# Mutating a minibinder against 3-isopropylmalate dehydratase

The target was the small subunit of 3-isopropylmalate dehydratase, or possibly one domain of it.

Target sequence: MKIRGRALVYGDKIDTDVIIPAKYLVYTDPALLGQHAMEPLDPEFPKKAKGAVLVAGRAFGMGSSREQAALALKGAGVLAVVAESFARIFFRNAINVGLPVLQAPGIREKVKDGDEVELDVEGGIVRNITTGEVIVGKPLRGLPLEILKAGGLLNYLKNSR

Starting binder: MISMDKAVAILMFNFGPDEPLSEEKAELIKKKLRKAIKAHIKKYGVTREQAVLDIVKNYKKYEDEYLKELQ

This is the structural model for those sequences.
Amino acid sequence: MKIRGRALVYGDKIDTDVIIPAKYLVYTDPALLGQHAMEPLDPEFPKKAKGAVLVAGRAFGMGSSREQAALALKGAGVLAVVAESFARIFFRNAINVGLPVLQAPGIREKVKDGDEVELDVEGGIVRNITTGEVIVGKPLRGLPLEILKAGGLLNYLKNSR
Amino acid sequence: MISMDKAVAILMFNFGPDEPLSEEKAELIKKKLRKAIKAHIKKYGVTREQAVLDIVKNYKKYEDEYLKELQ
């Protein structure tokens, strides 16, 4: 699974209230959630997100267990999230809704906002196409990868066997 | 229908702790997840796939129960 897009780079400890504010949790439509993704931090995020790779620091998705955070990013058109590390519940929610996620320590030092990047999720590799740098992350394997390739848990269970 | 082993594996991914478990603790959790799936199917008359989805959707309720039972 290879994913290529322009990097949108953010910092550490971006919590679920930043990813999708609580007042928008009344929405069930991913597209509506996506219009408000990252709103407290970057009001322009929804205009930039389509086809982008979100790059973040440590503990991306900390805070509440709201699955709408991952769904909002997917609904905004984010192709994948690469972070130094993830809050566990966000990582699981992303896999379950079919949003690719890759843990890559060192990513914040080697990718700048606007760089073009290519992710090999199964290999755990990030290539900075703009600079030529390569970042080695944690490969996605086994059942989480199968769920992601199916487009999320619902699709995985419908297409099982 | 998915196998029970695969259903349990999905729940282990969603509810399991951050750190590797001993083989003994992992088998204890798997046994409890099997019982939870069977009980849910019996109570609501749903498929194994639907039971997995229902249990995952109620994650916060089940996470505390499973972690407490390891102590």

Every structure and outcome here was predicted by computer, and none was measured.

1. The first step changed K to L at position 6, K to I at 25, K to F at 32 and E to D at 49. It scored far below the starting design, which remained the template. The binder's K6 had rested on target Y156 and its E49 on target L157, while K25 and K32 had no lasting contacts. The mutant could not be placed reliably on the target, so no single mutation can be blamed.

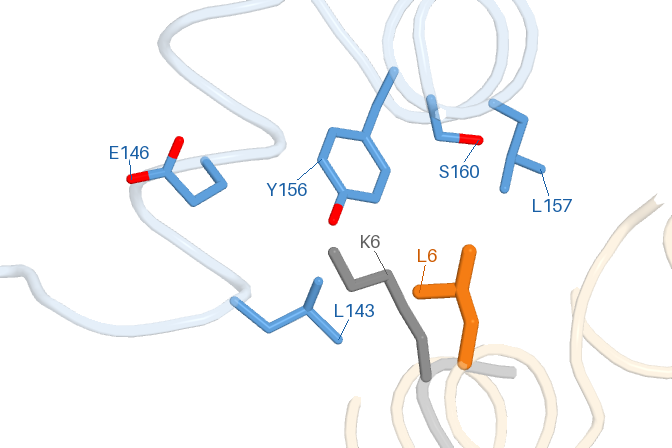
K to L at position 6 near target Y156, L157 and S160, with the old side chain gray, the new one orange and target residues blue. Only one of the repeated predictions is pictured each time, with dashes for its possible hydrogen bonds; only those that persist from model to model count as bonds in the text.

2. Changing L to E at position 67 left the score about level, and the template was unchanged. This position in the binder's fourth helix made no steady contact with either side chain, which probably explains why it tolerated a charge.

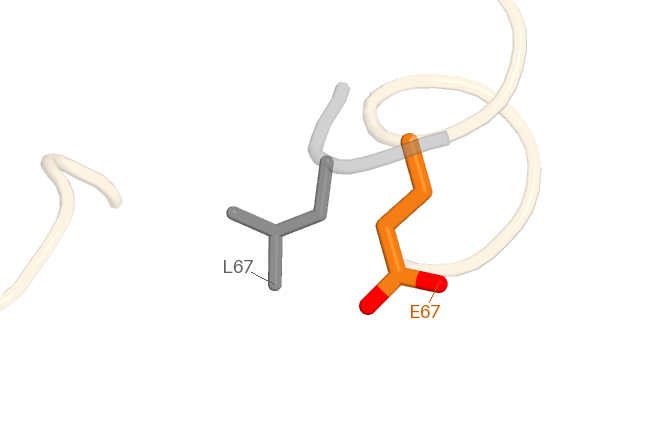
L to E at position 67, with no target residue close enough to draw.

3. P to Y at position 17, together with E to W at 49, scored below the template and was dropped. The binder's W49 spread beyond target L157 to L154 and K158. In the loop after the first helix, however, Y17 lost proline's faint contact with target R88 and R92. Nearby, binder G16 lost its backbone hydrogen bond to R92, and D18 stopped packing against R88. Proline may have held that loop in shape, though the two mutations were not separated.

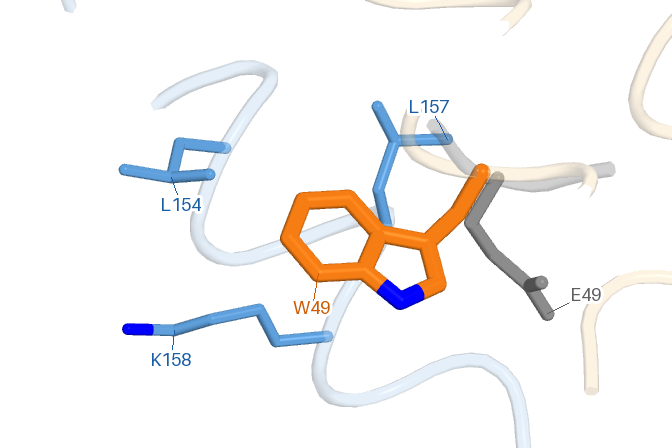
E to W at position 49, with target L154, L157 and K158.

4. With F to W at position 13, the score hardly moved, and F stayed. In the binder's first helix, F13 made a backbone hydrogen bond to target R92 and lay against R92, I95 and P144. Tryptophan preserved all of this and also reached I147. The patch seems to accept either aromatic ring without rewarding the larger one.

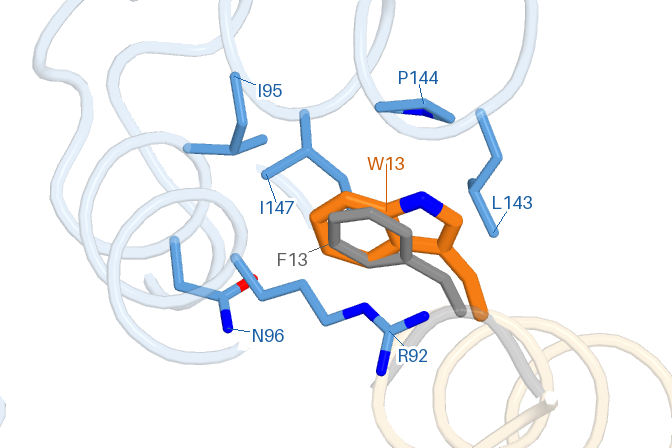
F to W at position 13, with target R92, I95, P144 and I147.

5. Next came F to I at position 15, K to R at 60, E to P at 63 and L to E at 67. This design scored above the template and replaced it. Where the binder's K60 had made no steady contact, R60 formed a salt bridge with target E67, a hydrogen bond to N93 and a backbone hydrogen bond to S65. Arginine's broad, charged tip suits such a polar patch. Binder P63 settled against target I89, while I15 only grazed R92, as F15 had, and the binder's own E67 stayed clear. In the third helix, L53 let go of target L154 and V56 of L153. The new contacts plausibly outweighed these losses, but this step alone cannot divide the credit.

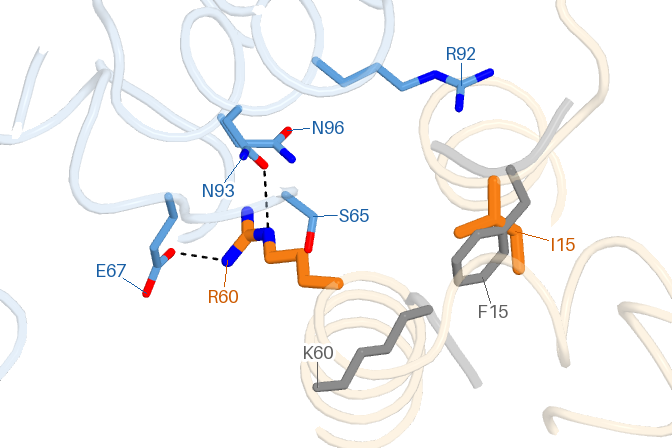
K to R at position 60 and F to I at 15, with the old binder laid onto the new pose near target S65, E67, R92 and N93.

6. F to D at position 13 and E to F at 49 sent the score far below the template, and both were discarded. No trustworthy pose emerged. The pair put a charge where the binder's ring had covered target I95 and P144, and a ring where glutamate had met L157. Either could have done the damage.

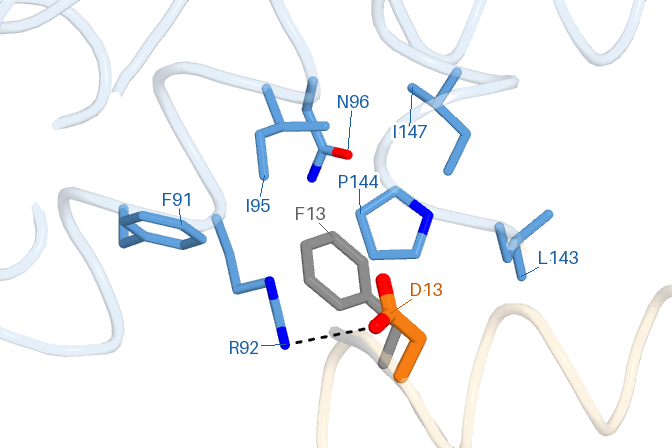
F to D at position 13, with target R92, I95 and P144.

7. Reverting I to F at position 15 scored below the template, so isoleucine was kept. Both residues merely brushed target R92, but the third helix changed partners. Binder L53 and V56 regained target L154 and L153, while Y59 lost its packing on I89 and its hydrogen bond to R92. Isoleucine therefore appears to help indirectly, perhaps through how the binder's helices sit together.

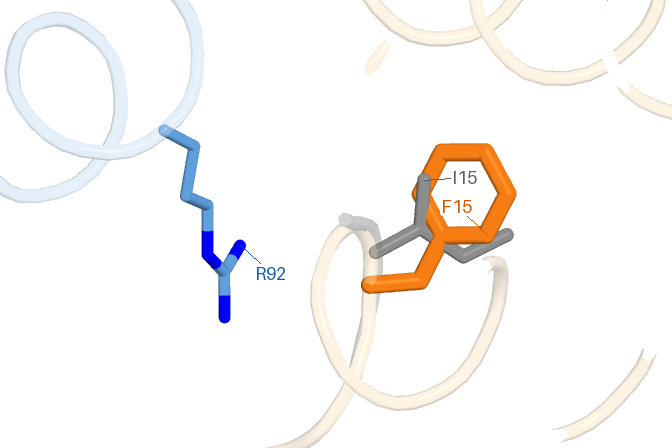
I to F at position 15, beside target R92.

8. This step combined F to D at position 13 with R to L at 60. The result was far below the template and was set aside. The binder's D13 kept the backbone bond to target R92 and touched L143 and P144, but no longer packed against R92 or I95. L60 lay on target I89 and R92, giving up arginine's bonds to S65, E67 and N93. Binder N14 also lost its backbone bond to R92. Both swaps look mismatched, with a charge on a greasy patch and a hydrocarbon in place of polar bonds.

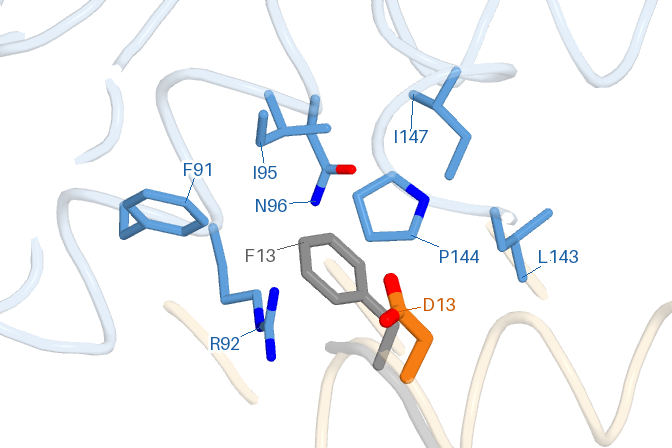
F to D at position 13, with target R92, I95, L143 and P144.

9. On its own, E to L at position 49 scored far below the template, and glutamate stayed. Leucine packed against target L157 just as glutamate had, and the binder even gained contacts, including I10 with L157 and F13 with I147. The contacts do not explain the drop. One possibility is that a negative charge is useful near the target's K158 and R161.

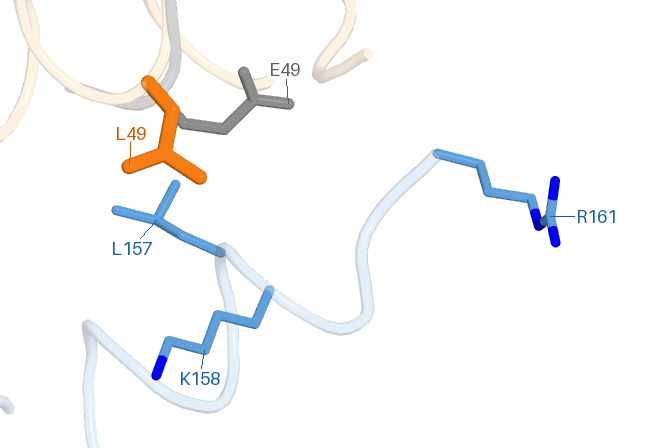
E to L at position 49, with target L157, K158 and R161.

10. N to L at position 14 plus E to R at 49 also finished far below the template, which stood. The binder's N14 had made a backbone hydrogen bond to target R92 and another hydrogen bond to N96. L14 made neither, packing instead against R92 and L153. R49 bonded to the backbone of target L157 and S160, while binder F13 stopped packing on R92. Losing asparagine's bonds may have hurt, but step 9 showed that replacing E49 can be costly by itself.

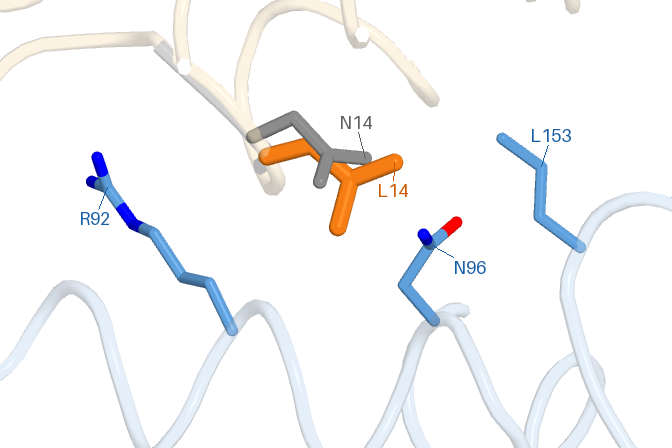
N to L at position 14, with target R92, N96 and L153.

11. The mutations here were A to G at position 9, N to W at 14, I to T at 15 and E to D at 49. Together they scored far below the template and were abandoned. The prediction gave no dependable pose. Binder A9 and I15 had only skimmed target L143 and R92, but glycine and threonine could have weakened the first helix. Tryptophan may also have crowded the spot where N14 bonded to target N96.

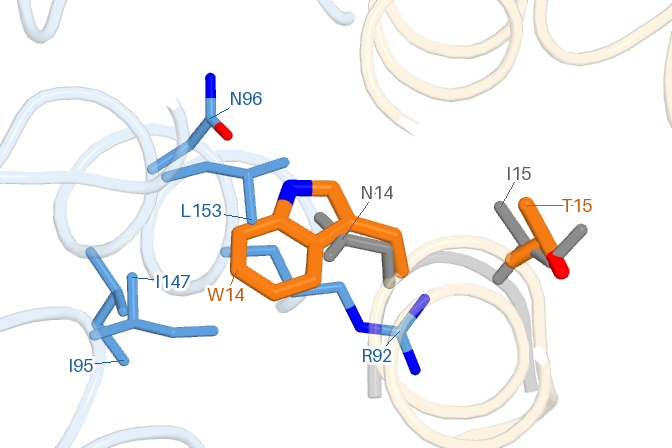
N to W at position 14 and I to T at 15, with target R92, I95 and N96.

12. Lengthening D to E at position 18 scored about even with the template and was not adopted. The binder's loop residue still leaned on target R88, but the salt bridge between them disappeared. That ion pair apparently contributed little, as is common for charges exposed to water.

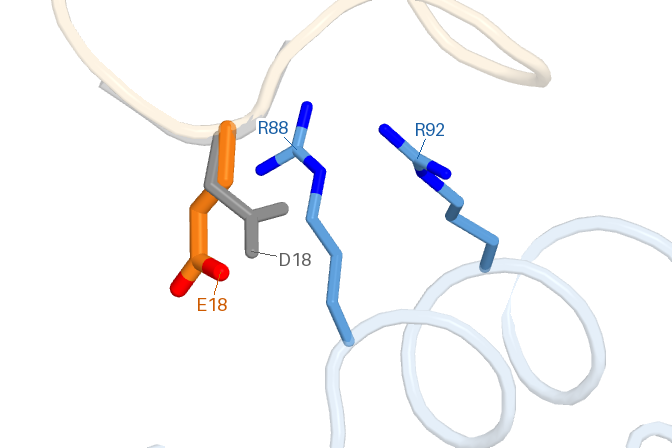
D to E at position 18, with target R88 and R92.

13. N to E at position 14 and L to Q at 53 landed far below the template, so neither was kept. The binder's E14 retained asparagine's bonds to target R92 and N96. Q53 held on to target L157 but lost L153, as did binder I10, and I2 left L157. A polar side chain probably fits poorly among these leucines, although the new charge at 14 may share the blame.

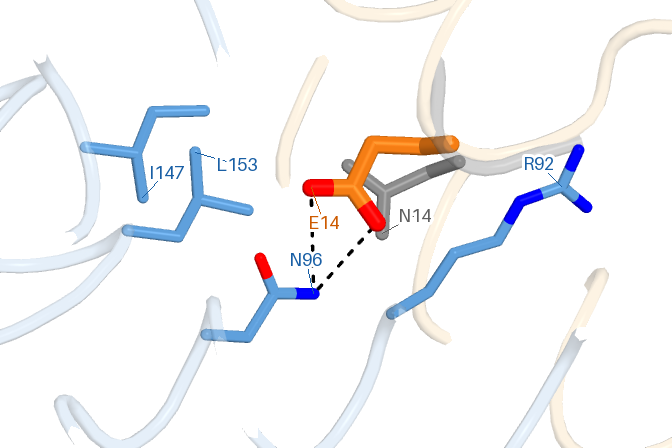
N to E at position 14, with target R92, N96 and L153.

14. A to M at position 36 scored above the template and took its place. Neither residue, in the binder's second helix, steadily touched the target. The contact gained was elsewhere, a salt bridge from the binder's E67 to target R88. That bridge had also appeared in the losing designs of steps 9 and 13, so it is a weak explanation. Methionine may instead have improved packing within the binder.

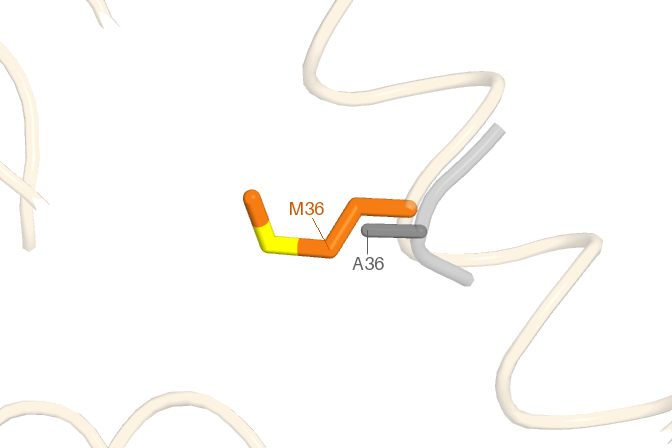
A to M at position 36, with no target residue near enough to show.

15. Swapping L to F at position 53 put the design below the template, and leucine remained. The ring added target L154 to the existing contacts with L153 and L157, and binder V52 and V56 joined in. Meanwhile, binder I2 lost target L157, I10 lost L153, and Y59 lost its hydrogen bond to R92. The extra bulk seems to have won local contact at its neighbors' expense.

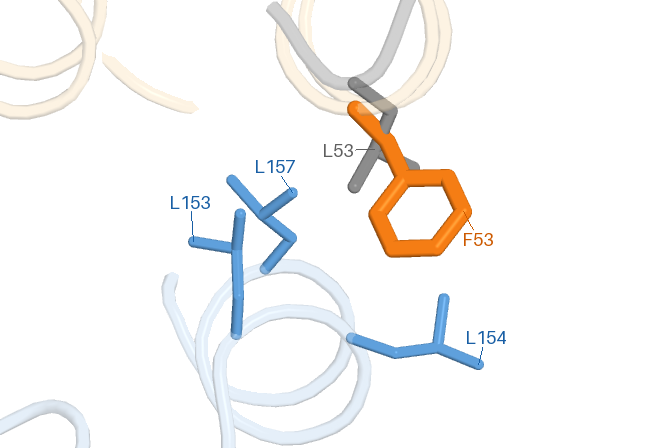
L to F at position 53, with target L153, L154 and L157.

16. After G to Y at position 16, the score fell far below the template, and the mutation was rejected. The binder's G16 had offered a backbone hydrogen bond to target R92, whereas Y16 made no stable contact. Binder F13 and Y59 lost their bonds to R92 too, and new packing from N14 and P17 did not compensate. Glycine can adopt backbone angles that other residues resist, and this turn likely needs them.

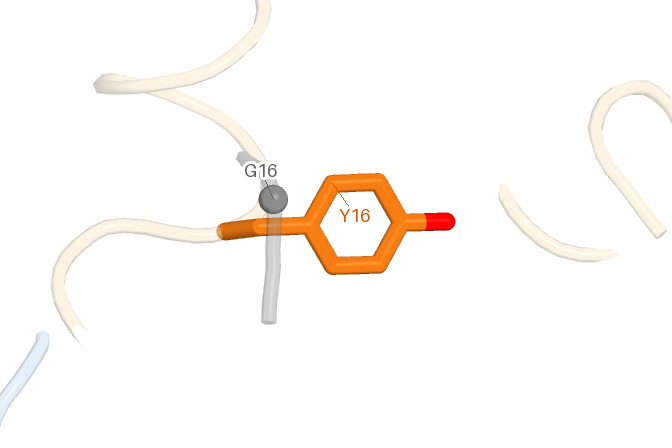
G to Y at position 16, with no target residue within drawing range.

17. Pairing E to L at position 49 with R to Q at 60 scored far below the template, which carried on unchanged. The binder's L49 still touched target L157. Q60 preserved the hydrogen bonds to target S65 and N93 but lost the packing and salt bridge with target E67. Since L49 alone had already caused a large drop, this says little about glutamine.

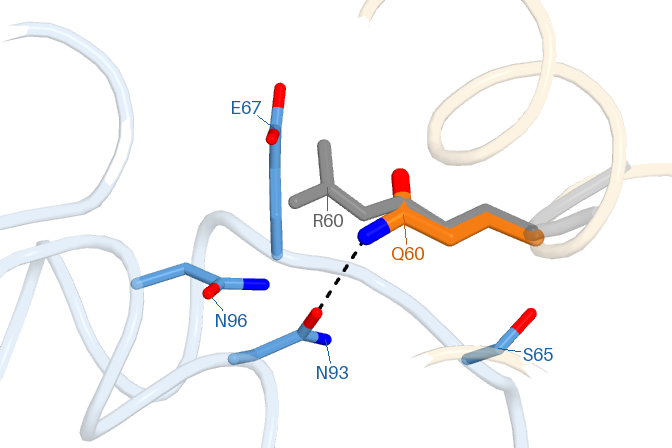
R to Q at position 60, with target S65, E67 and N93.

18. A to P at position 9 and Y to H at 59 scored above the template, and both were carried forward. The binder's P9 grazed target L143 much as alanine had. H59 stayed against target I89 but gave up tyrosine's hydrogen bonds to R88 and R92. Binder F13 gained target F91, and R60 packed more widely, on S65 and I89, while losing its salt bridge to target E67. Binder I2 and K6 lost L157 and Y156. The smaller ring may have let the binder settle closer, or proline may have reshaped the first helix; neither was tested alone.

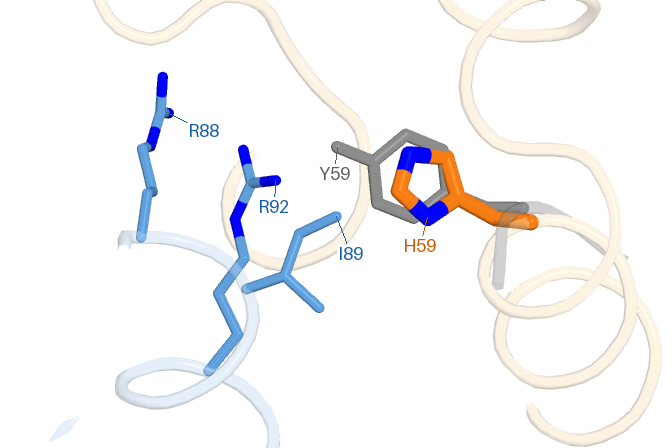
Y to H at position 59, with target R88, I89 and R92.

19. N to W at position 14 with E to F at 49 scored far below the template and was discarded. The design had no credible pose. It removed both the binder's asparagine partner for target N96 and its glutamate beside L157. Bulky rings may suit neither site, but their effects cannot be separated here.

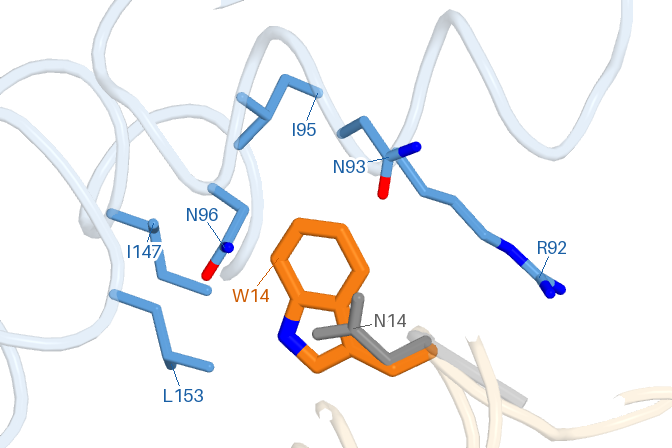
N to W at position 14, with target R92, N93, I95 and N96.

The best design was the template from step 18, which scored far above the start and had a confidently predicted interface. It carried P9, I15, M36, H59, R60, P63 and E67.

Final binder: MISMDKAVPILMFNIGPDEPLSEEKAELIKKKLRKMIKAHIKKYGVTREQAVLDIVKNHRKYPDEYEKELQ

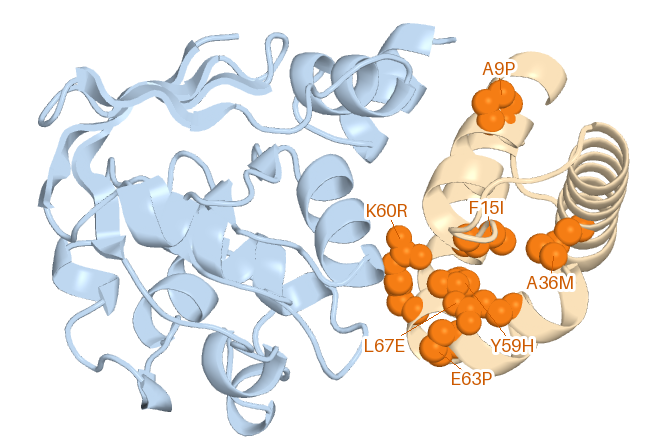
The final complex, with the target pale blue, the binder pale orange and side chains that differ from the start as orange spheres.

The predictions favor a binder that surrounds target R92 with backbone hydrogen bonds from positions 13, 14 and 16. That means an aromatic ring at 13, covering target F91, I95 and P144, and glycine at 16. They also favor asparagine at 14 facing target N96, though it was never replaced alone. Along the target's L143, L153, Y156 and L157, the preferred binder had moderately sized hydrophobic residues, I10 and L53, with glutamate at 49. On the other side, binder H59 lay on target I89, R60 engaged target S65 and N93, and K57 formed a salt bridge with target E67. Binder I15 and M36 helped with little or no direct contact.

The predictions argue against aspartate at 13, a large residue at 16, phenylalanine at 15, and phenylalanine or glutamine at 53, although the evidence on aspartate and glutamine came from combined mutations. Every design that replaced E49 scored below its template. Added contact was no guarantee of a better design, particularly when it came with lost bonds to target R92.